User: The target is immunity protein 35 of a polymorphic toxin system from Saccharothrix violaceirubra.

Target sequence: MTFDRKEYEEFVAAMIEDERPRMFAVLREYGECEDAEVVAWGFAWTGHATALLPGGNVLRSGSADRAARVLERGHHGPTRLVWMDHSA

Starting antibody Fv, numbered sequentially along each chain: VH: EVKLEESGGGLVQPGGSLKLSCAASGFPDGNFRMSWVRQTPDKRLELVAATIEVLNQKYYPDSVKGRFTISRDRAKNTLYLQMSSLKSEDTAMYYCTREELSGPGEKEYWGQGTLVTVSA VL: DIVMTQSQKFMSTSVGDRVTVTCKASQNVRNYVAWYQQKPGQSPKGLIYSASNRASGVPDRFIGSGSGTDFTLTISNVQSGDLAEYFCQQDSGELFTFGAGTKLELK

This is the structural model for those sequences.
């Protein structure tokens, strides 16, 4: 079965949207609104997440929240999870 | 089946050195934290060393900093604790622990322990 | 360092009862608290993580609660197999620390 161009593009768009992860960053914060640094970038799917570290290591976890918690242990101080997703 | 097996404990004189081993087997791929936790004769539990390799981090409490070194041989999947300048206060059962950081839920495993006695 | 205080060293109970073990942190540790069970001759076993989440295979009668500085482990319908020592642990910083333990005994 073949699609016309419009049907095909709608099919592909739906598949990508179904499979698309949410992008996030993890910030390490210092003081009260004094300073911050990005300590990881990552993608989250249902049931798992992958965070890329500046040194090239890959942190695999069950969620973005768990990845942020692991990074809190490694960086003496609080972390904050920031989502990069856009609805459009 | 997963397993942590400590070895290398024994009787040592104050000022001496000892190297503990913890062989890990059967664990799935992923990131983890490895730790050495000791239980002294009064039953108190103390962390003495931890490592999170993916973060390139090692942690020691002040009571052992400079005297104890945690390390891991990736090929043998074996965690080590090098202890030096041992004191009577270091007498304890030493447990190897592993916390899985990947996958669903938090899972933590403890070995059976290896006994270290520091006595003159 | 963060001190975890378990004020009761011993608690007496009967099979079928409800018992509550308490733990107080010397500073705010959010929900980064775990509870461990240790039976004689065995290594500690994790029961609760993140203050209230049961570890895999832990019965529903073990209930963790609290946040900040005050934490509890409640054991409902106590069974003879629950007679053990219980330790709280904070894991909010680089180094985790434990309470001194609470031993649960039969009356």

Model: All structures and binding outcomes here are computational estimates, and none has been measured.

User: What happens in the first round, with heavy-chain V54->L and S102->Q?

Model: The pair is predicted to bind more weakly. Originally, V54 in CDR-H2 rests against target N57 and L59, while S102 in CDR-H3 hydrogen-bonds to the backbone of target R60. The variant cannot be placed reliably on the target, so crowding by the longer side chains is only a guess. The starting design remains the parent sequence.

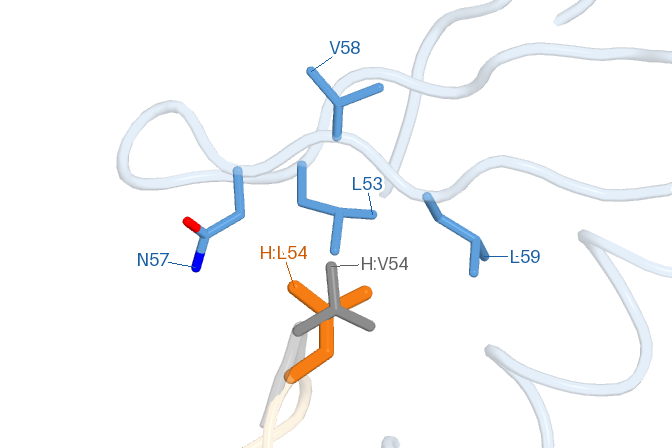
Heavy-chain V54->L near target L53, N57, V58 and L59, with the old side chain gray, the new one orange and target residues blue. The close-ups each come from a single predicted structure, whose polar contacts are dashed; some don't hold up in repeat predictions, and the text doesn't count them.

User: What about heavy-chain E99->W and G105->E?

Model: The calculation finds little difference, so the parent sequence stays. In CDR-H3, E99 gives up its salt bridge to target R73, and the tryptophan leans on target R69 and V70 instead. E105 adds a backbone hydrogen bond to target R66, which the glycine only grazes. These gains may offset the lost charge pair.

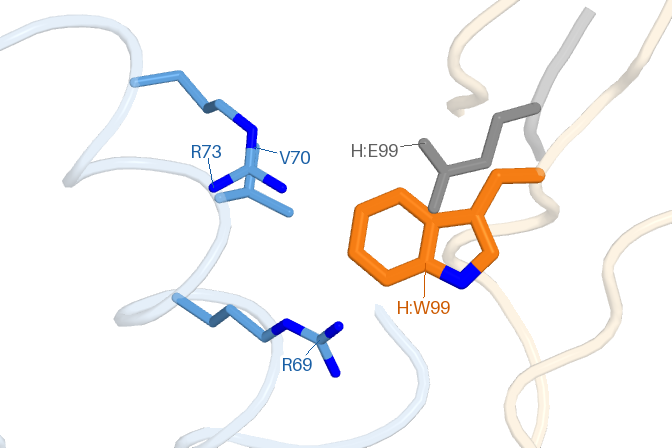
Heavy-chain E99->W with target R69, V70 and R73.

User: And heavy-chain E99->P with S102->W?

Model: This combination is expected to hurt and is set aside. No dependable complex emerges. Proline cannot make the salt bridge to target R73, but the previous round tolerates that loss, so a constrained loop backbone or the bulk of W102 beside target R60 seems a likelier cause.

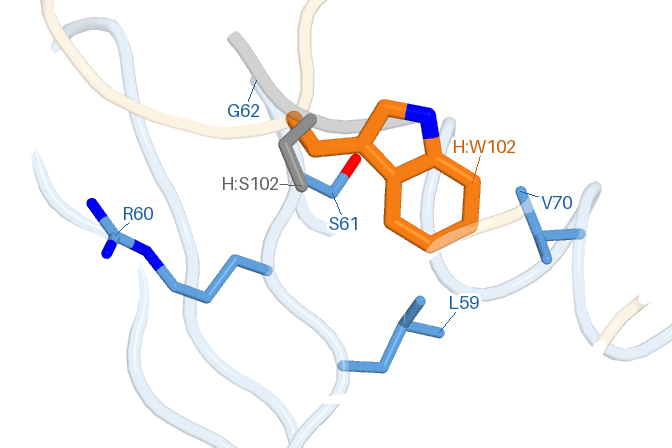
Heavy-chain S102->W with target L59, R60, S61, G62 and V70.

User: How do heavy-chain L101->F and G105->W fare?

Model: They are predicted to bind more tightly, and both enter the parent sequence. L101 contacts target V70, whereas F101 also reaches L59 and S61 and forms a backbone hydrogen bond with G62. W105 lies against target D65, R66 and R69, where glycine offers almost nothing. Aromatic rings suit both nonpolar patches and arginine side chains, and the added coverage plausibly outweighs the loss of heavy-chain S102's bond to target R60.

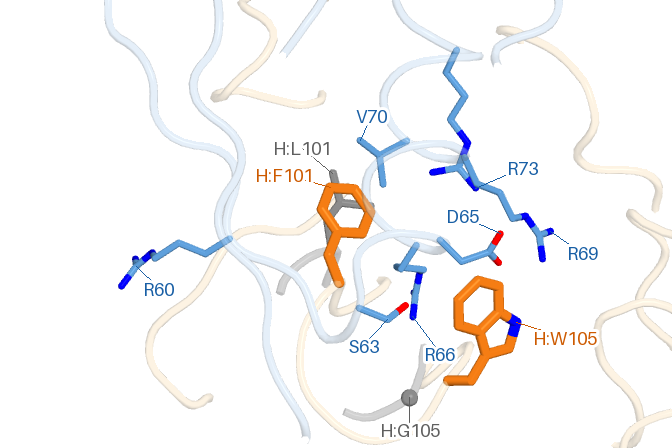
Heavy-chain L101->F and G105->W with target R60, S63, D65, R66, R69, V70 and R73.

User: What do heavy-chain R33->F and light-chain S50->T do?

Model: The calculation disfavors them, and neither is kept. R33 in CDR-H1 sits near the like charge of target R73, and phenylalanine replaces that apparent repulsion with close contact. In CDR-L2, however, T50 lacks the serine's hydrogen bond to target R69. That loss may matter, or R33 may support the binder's own loops.

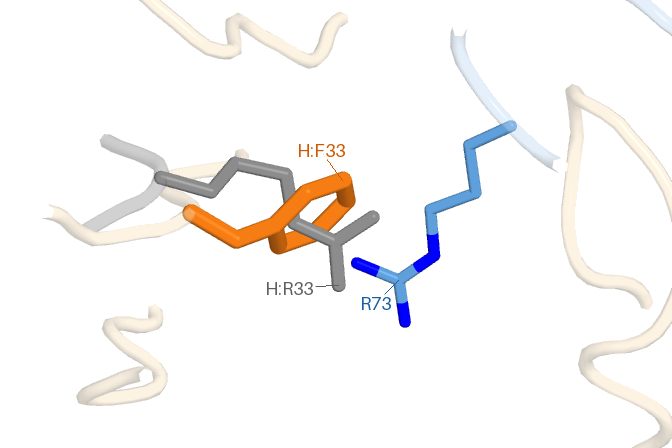
Heavy-chain R33->F with target R73.

User: What is the prediction for heavy-chain D29->N and F101->I?

Model: They are predicted to be very damaging, leaving the parent sequence unchanged and giving no trustworthy binding geometry. D29 in CDR-H1 has no persistent target contact, while F101 spans target L59, S61 and V70. Suspicion therefore falls on the shorter, branched isoleucine, though it is not tested alone.

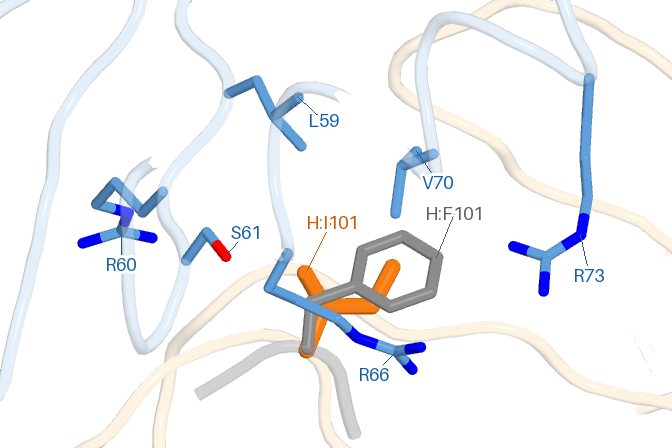
Heavy-chain F101->I with target L59, R60, S61, R66, V70 and R73.

User: How about heavy-chain G30->K and N31->S?

Model: These CDR-H1 replacements are predicted to be tolerated, with no gain to carry forward. G30 brushes target R60, and the lysine finds no lasting partner. S31 keeps the asparagine's hydrogen bond to the R60 backbone and rests on R60 instead of L59, so a small polar residue appears sufficient here.

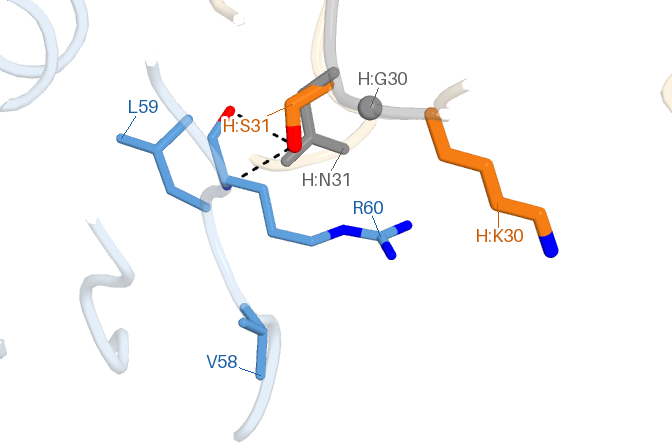
Heavy-chain G30->K and N31->S with target V58, L59 and R60.

User: What follows from heavy-chain L55->V and S102->F?

Model: Weaker binding is predicted, so both are dropped. Position 55 in CDR-H2 shifts from target V70 to G74, and F102 presses against target H48, R60 and S61, where the serine makes only light contact. Elsewhere, heavy-chain E99 loses its salt bridge to target R73, and light-chain Y32 and S50 lose hydrogen bonds to target E72 and R69. The new contacts seem not to repay those losses.

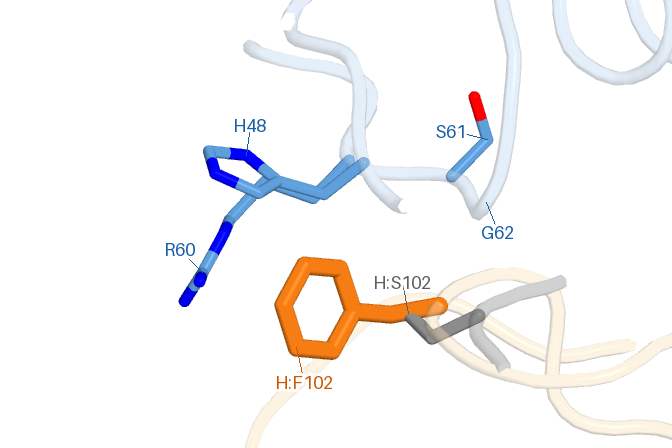
Heavy-chain S102->F with target H48, R60, S61 and G62.

User: And heavy-chain S102->F paired with P104->Q?

Model: This pair is strongly disfavored by the calculation and is not kept. F102 reaches target H48, while Q104, like the proline, only skims target R66. The contacts do not explain so large a drop, though removing proline may loosen CDR-H3.

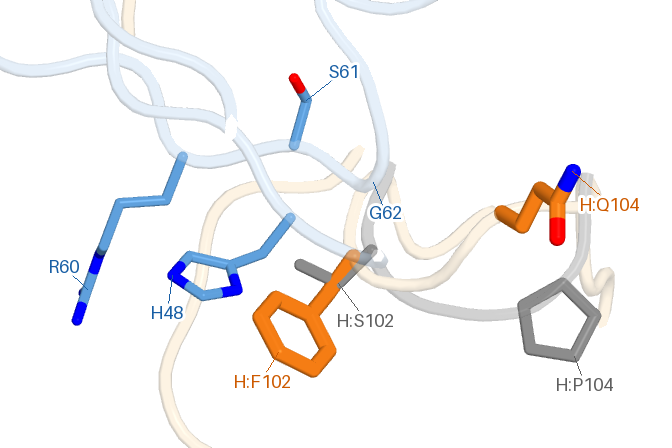
Heavy-chain S102->F and P104->Q with target H48, R60, S61 and G62.

User: What about heavy-chain F101->E with light-chain D91->W?

Model: Much weaker binding is predicted, and the parent sequence stands. The complex is too uncertain to read new contacts from. Glutamate puts a charge where the ring meets nonpolar target L59 and V70, and tryptophan removes the acid in CDR-L3 that pairs with target R73. Either could be costly.

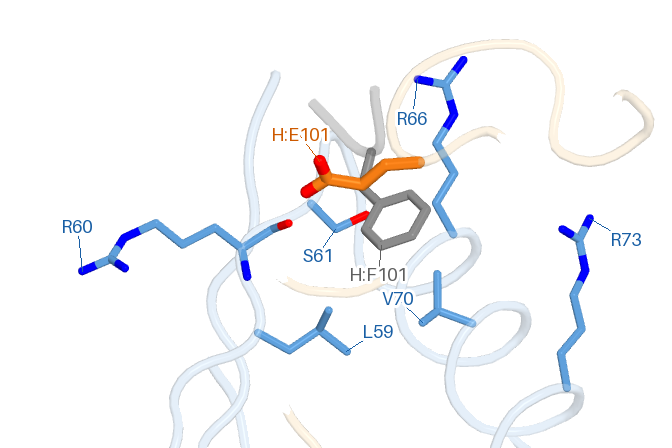
Heavy-chain F101->E with target L59, R60, S61, R66, V70 and R73.

User: How does a round with heavy-chain N31->D and Y59->W turn out?

Model: It is predicted to be advantageous, and both replacements join the parent sequence. D31 keeps the hydrogen bond to the backbone of target R60 and adds a salt bridge to its side chain. W59 in CDR-H2, like the tyrosine, only brushes target R73 and G74. At target R69, a backbone bond from light-chain D91 appears as light-chain S50's bond disappears. The new charge pair is the likeliest benefit, though it is not isolated.

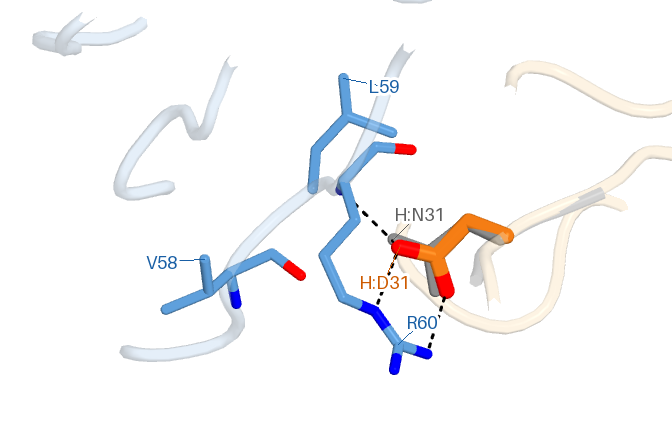
Heavy-chain N31->D with target V58, L59 and R60.

User: What changes with heavy-chain Q57->G and light-chain E94->V?

Model: Predicted binding is about the same, so neither is adopted. Q57 in CDR-H2 loses its hydrogen bond to the backbone of target G74, and position 94 in CDR-L3 gives up one to target H76. Heavy-chain E106 also loses its salt bridge to target R69, while heavy-chain W105 settles against target D65 and R66. The lost polar contacts look dispensable, or at least replaceable.

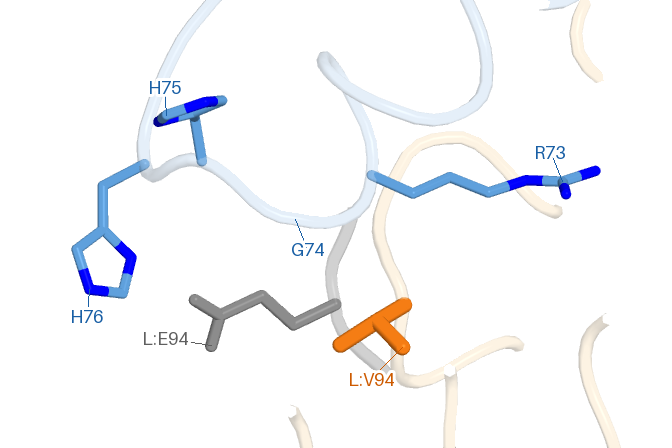
Light-chain E94->V with target R73, G74, H75 and H76.

User: And heavy-chain K58->I with E106->G?

Model: The calculation favors this pair, which becomes part of the parent sequence. Position 58 in CDR-H2 has no stable target contact before or after. Glycine at 106 forfeits the salt bridge to target R69 and contact with R66, but heavy-chain G103 gains a backbone bond to R66, and heavy-chain W105 closes onto target D65 and R66. A more flexible CDR-H3 may seat better, although I58 could contribute indirectly.

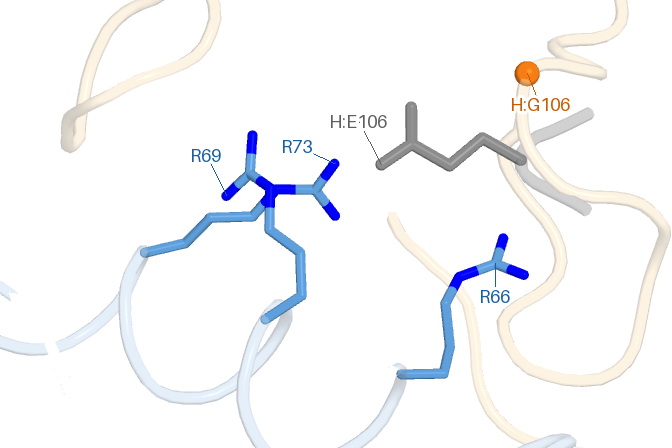
Heavy-chain E106->G with target R66, R69 and R73.

User: What do light-chain G93->Q and E94->H bring?

Model: They are expected to hurt and are left out. Q93 stays at the fringe of target R73 and H76. H94 leaves the glutamate's place against H76 and bonds to the backbones of target V70 and R73. Meanwhile, light-chain D91 loses its salt bridge to target R69 and heavy-chain I52 loses contact with target R73, which may cost more than the histidine adds.

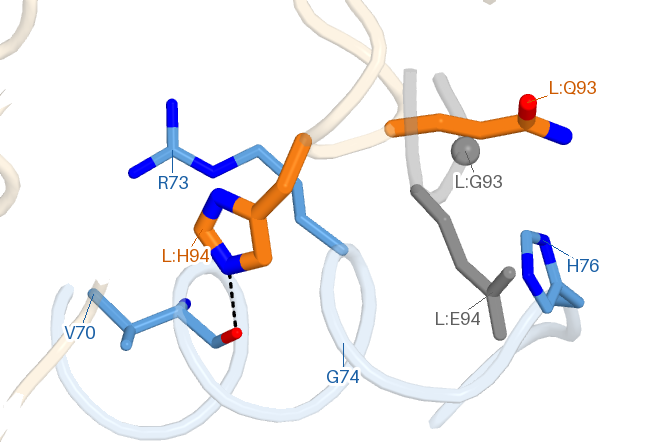
Light-chain G93->Q and E94->H with target V70, R73, G74 and H76.

User: How do heavy-chain L55->F and G103->A compare with the parent sequence?

Model: They are predicted to bind far more weakly, so it stays as it is. F55 fits closely against target L53, V70, L71 and G74, which the leucine only grazes, and A103 keeps the backbone bond to target R66. Yet heavy-chain W105 loses its hold on target D65, R66 and R69. The added methyl may reshape the loop, or the ring may shift the whole binder.

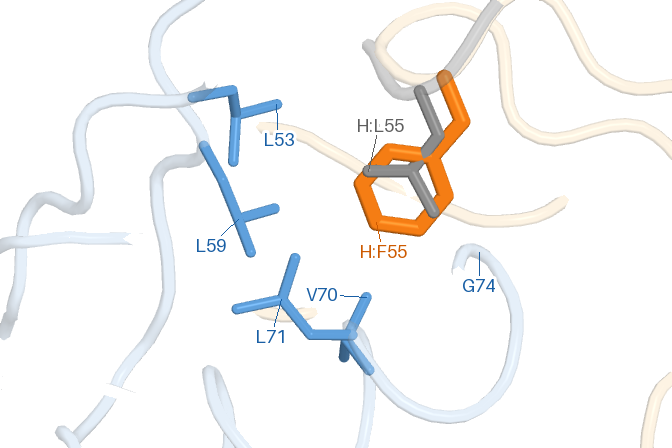
Heavy-chain L55->F with target L53, L59, V70, L71 and G74.

User: What about heavy-chain Q57->L and F101->W?

Model: The calculation strongly disfavors them, and neither is retained. L57 still touches target G74 but loses the hydrogen bond, a loss tolerated earlier with glycine. W101 keeps the phenylalanine's contacts and adds target R66. However, backbone bonds vanish from heavy-chain G30 to target R60 and from heavy-chain E100 and G103 to target R66, suggesting that the larger ring displaces its neighbors.

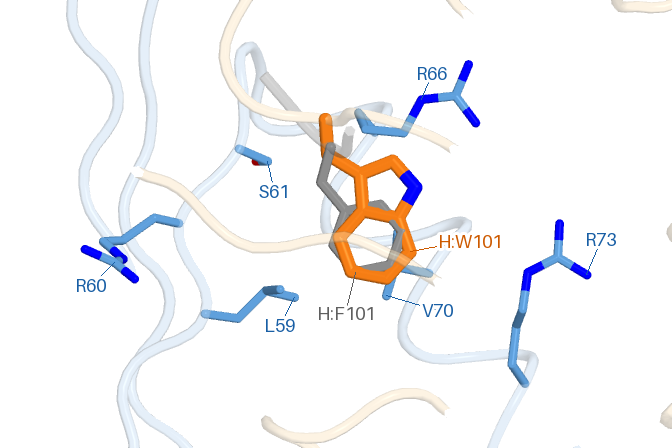
Heavy-chain F101->W with target L59, R60, S61, R66, V70 and R73.

User: And heavy-chain L55->K with F101->M?

Model: These are expected to hurt badly and are discarded. The prediction settles on no credible complex. Lysine brings a charge toward nonpolar target L53, V70 and L71, while flexible methionine lacks the flat ring that covers target L59, S61 and V70. Both are plausible causes.

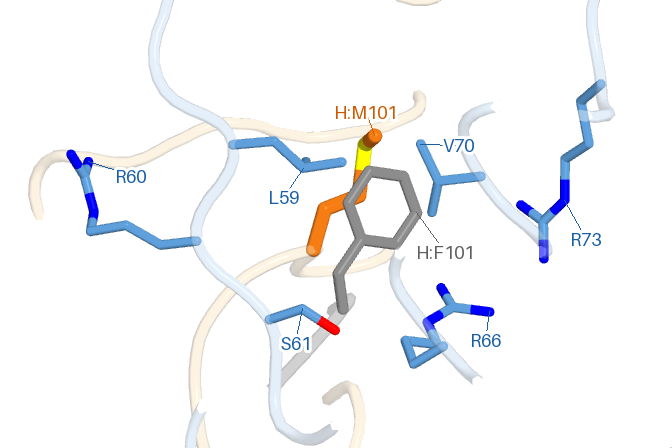
Heavy-chain F101->M with target L59, R60, S61, R66, V70 and R73.

User: What happens with heavy-chain Q57->S and W105->Y?

Model: They are predicted to be tolerated without improving on the parent sequence, which stays. S57 lets go of target G74. Y105 gives up the tryptophan's contacts with target D65 and R69 but rests on R66 and hydrogen-bonds to its backbone. With heavy-chain D31 and W59 gaining contact with target L59 and R73, respectively, the smaller ring seems adequate.

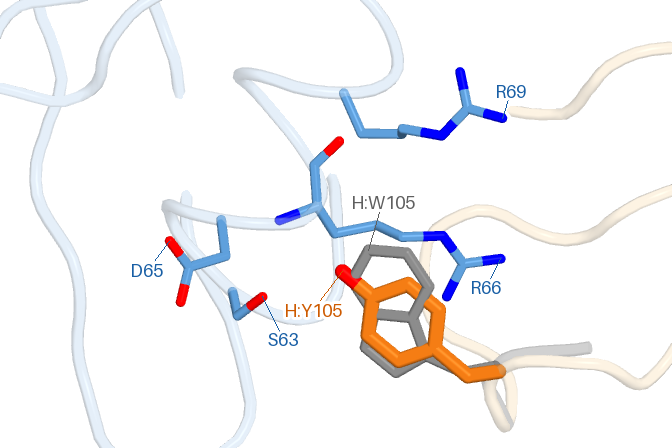
Heavy-chain W105->Y with target S63, D65, R66 and R69.

User: Which design comes out best overall?

Model: It carries heavy-chain N31->D, K58->I, Y59->W, L101->F, G105->W and E106->G, with the light chain unchanged. It is predicted to bind far more tightly than the starting design, and its modelled interface is confident.

Final sequence: VH: EVKLEESGGGLVQPGGSLKLSCAASGFPDGDFRMSWVRQTPDKRLELVAATIEVLNQIWYPDSVKGRFTISRDRAKNTLYLQMSSLKSEDTAMYYCTREEFSGPWGKEYWGQGTLVTVSA VL: DIVMTQSQKFMSTSVGDRVTVTCKASQNVRNYVAWYQQKPGQSPKGLIYSASNRASGVPDRFIGSGSGTDFTLTISNVQSGDLAEYFCQQDSGELFTFGAGTKLELK

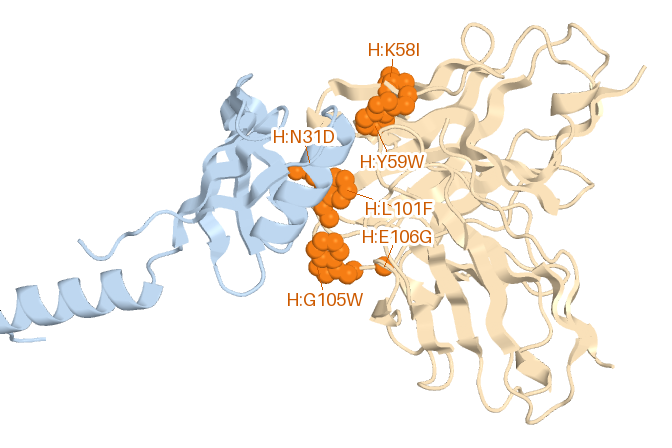
The whole final complex, with the target pale blue, the binder pale orange and side chains that differ from the start as orange spheres.

User: What does this target want from a binder?

Model: The predictions favor aromatic rings in CDR-H3, with acidic residues nearby to meet the target's arginines. Phenylalanine at heavy-chain 101 covers target L59, S61 and V70, and tryptophan at 105 lies along target D65, R66 and R69, with tyrosine tolerated there. Heavy-chain D31 pairs with target R60, heavy-chain E99 with R66 and R73, and light-chain D91 with R69 and R73. Light-chain R30 and Y32 hold target E72.

Not every polar contact appears necessary: heavy-chain 57 accepts small residues, and the best design has glycine at heavy-chain 106 in place of a salt-bridging acid. Because replacements come in pairs, individual effects remain inferences. With that caution, the predictions favor keeping heavy-chain L55, S102, G103 and P104, and avoiding substitutes for F101, larger side chains at 102, and added bulk that costs CDR-H3 its contacts with target R66 and R69.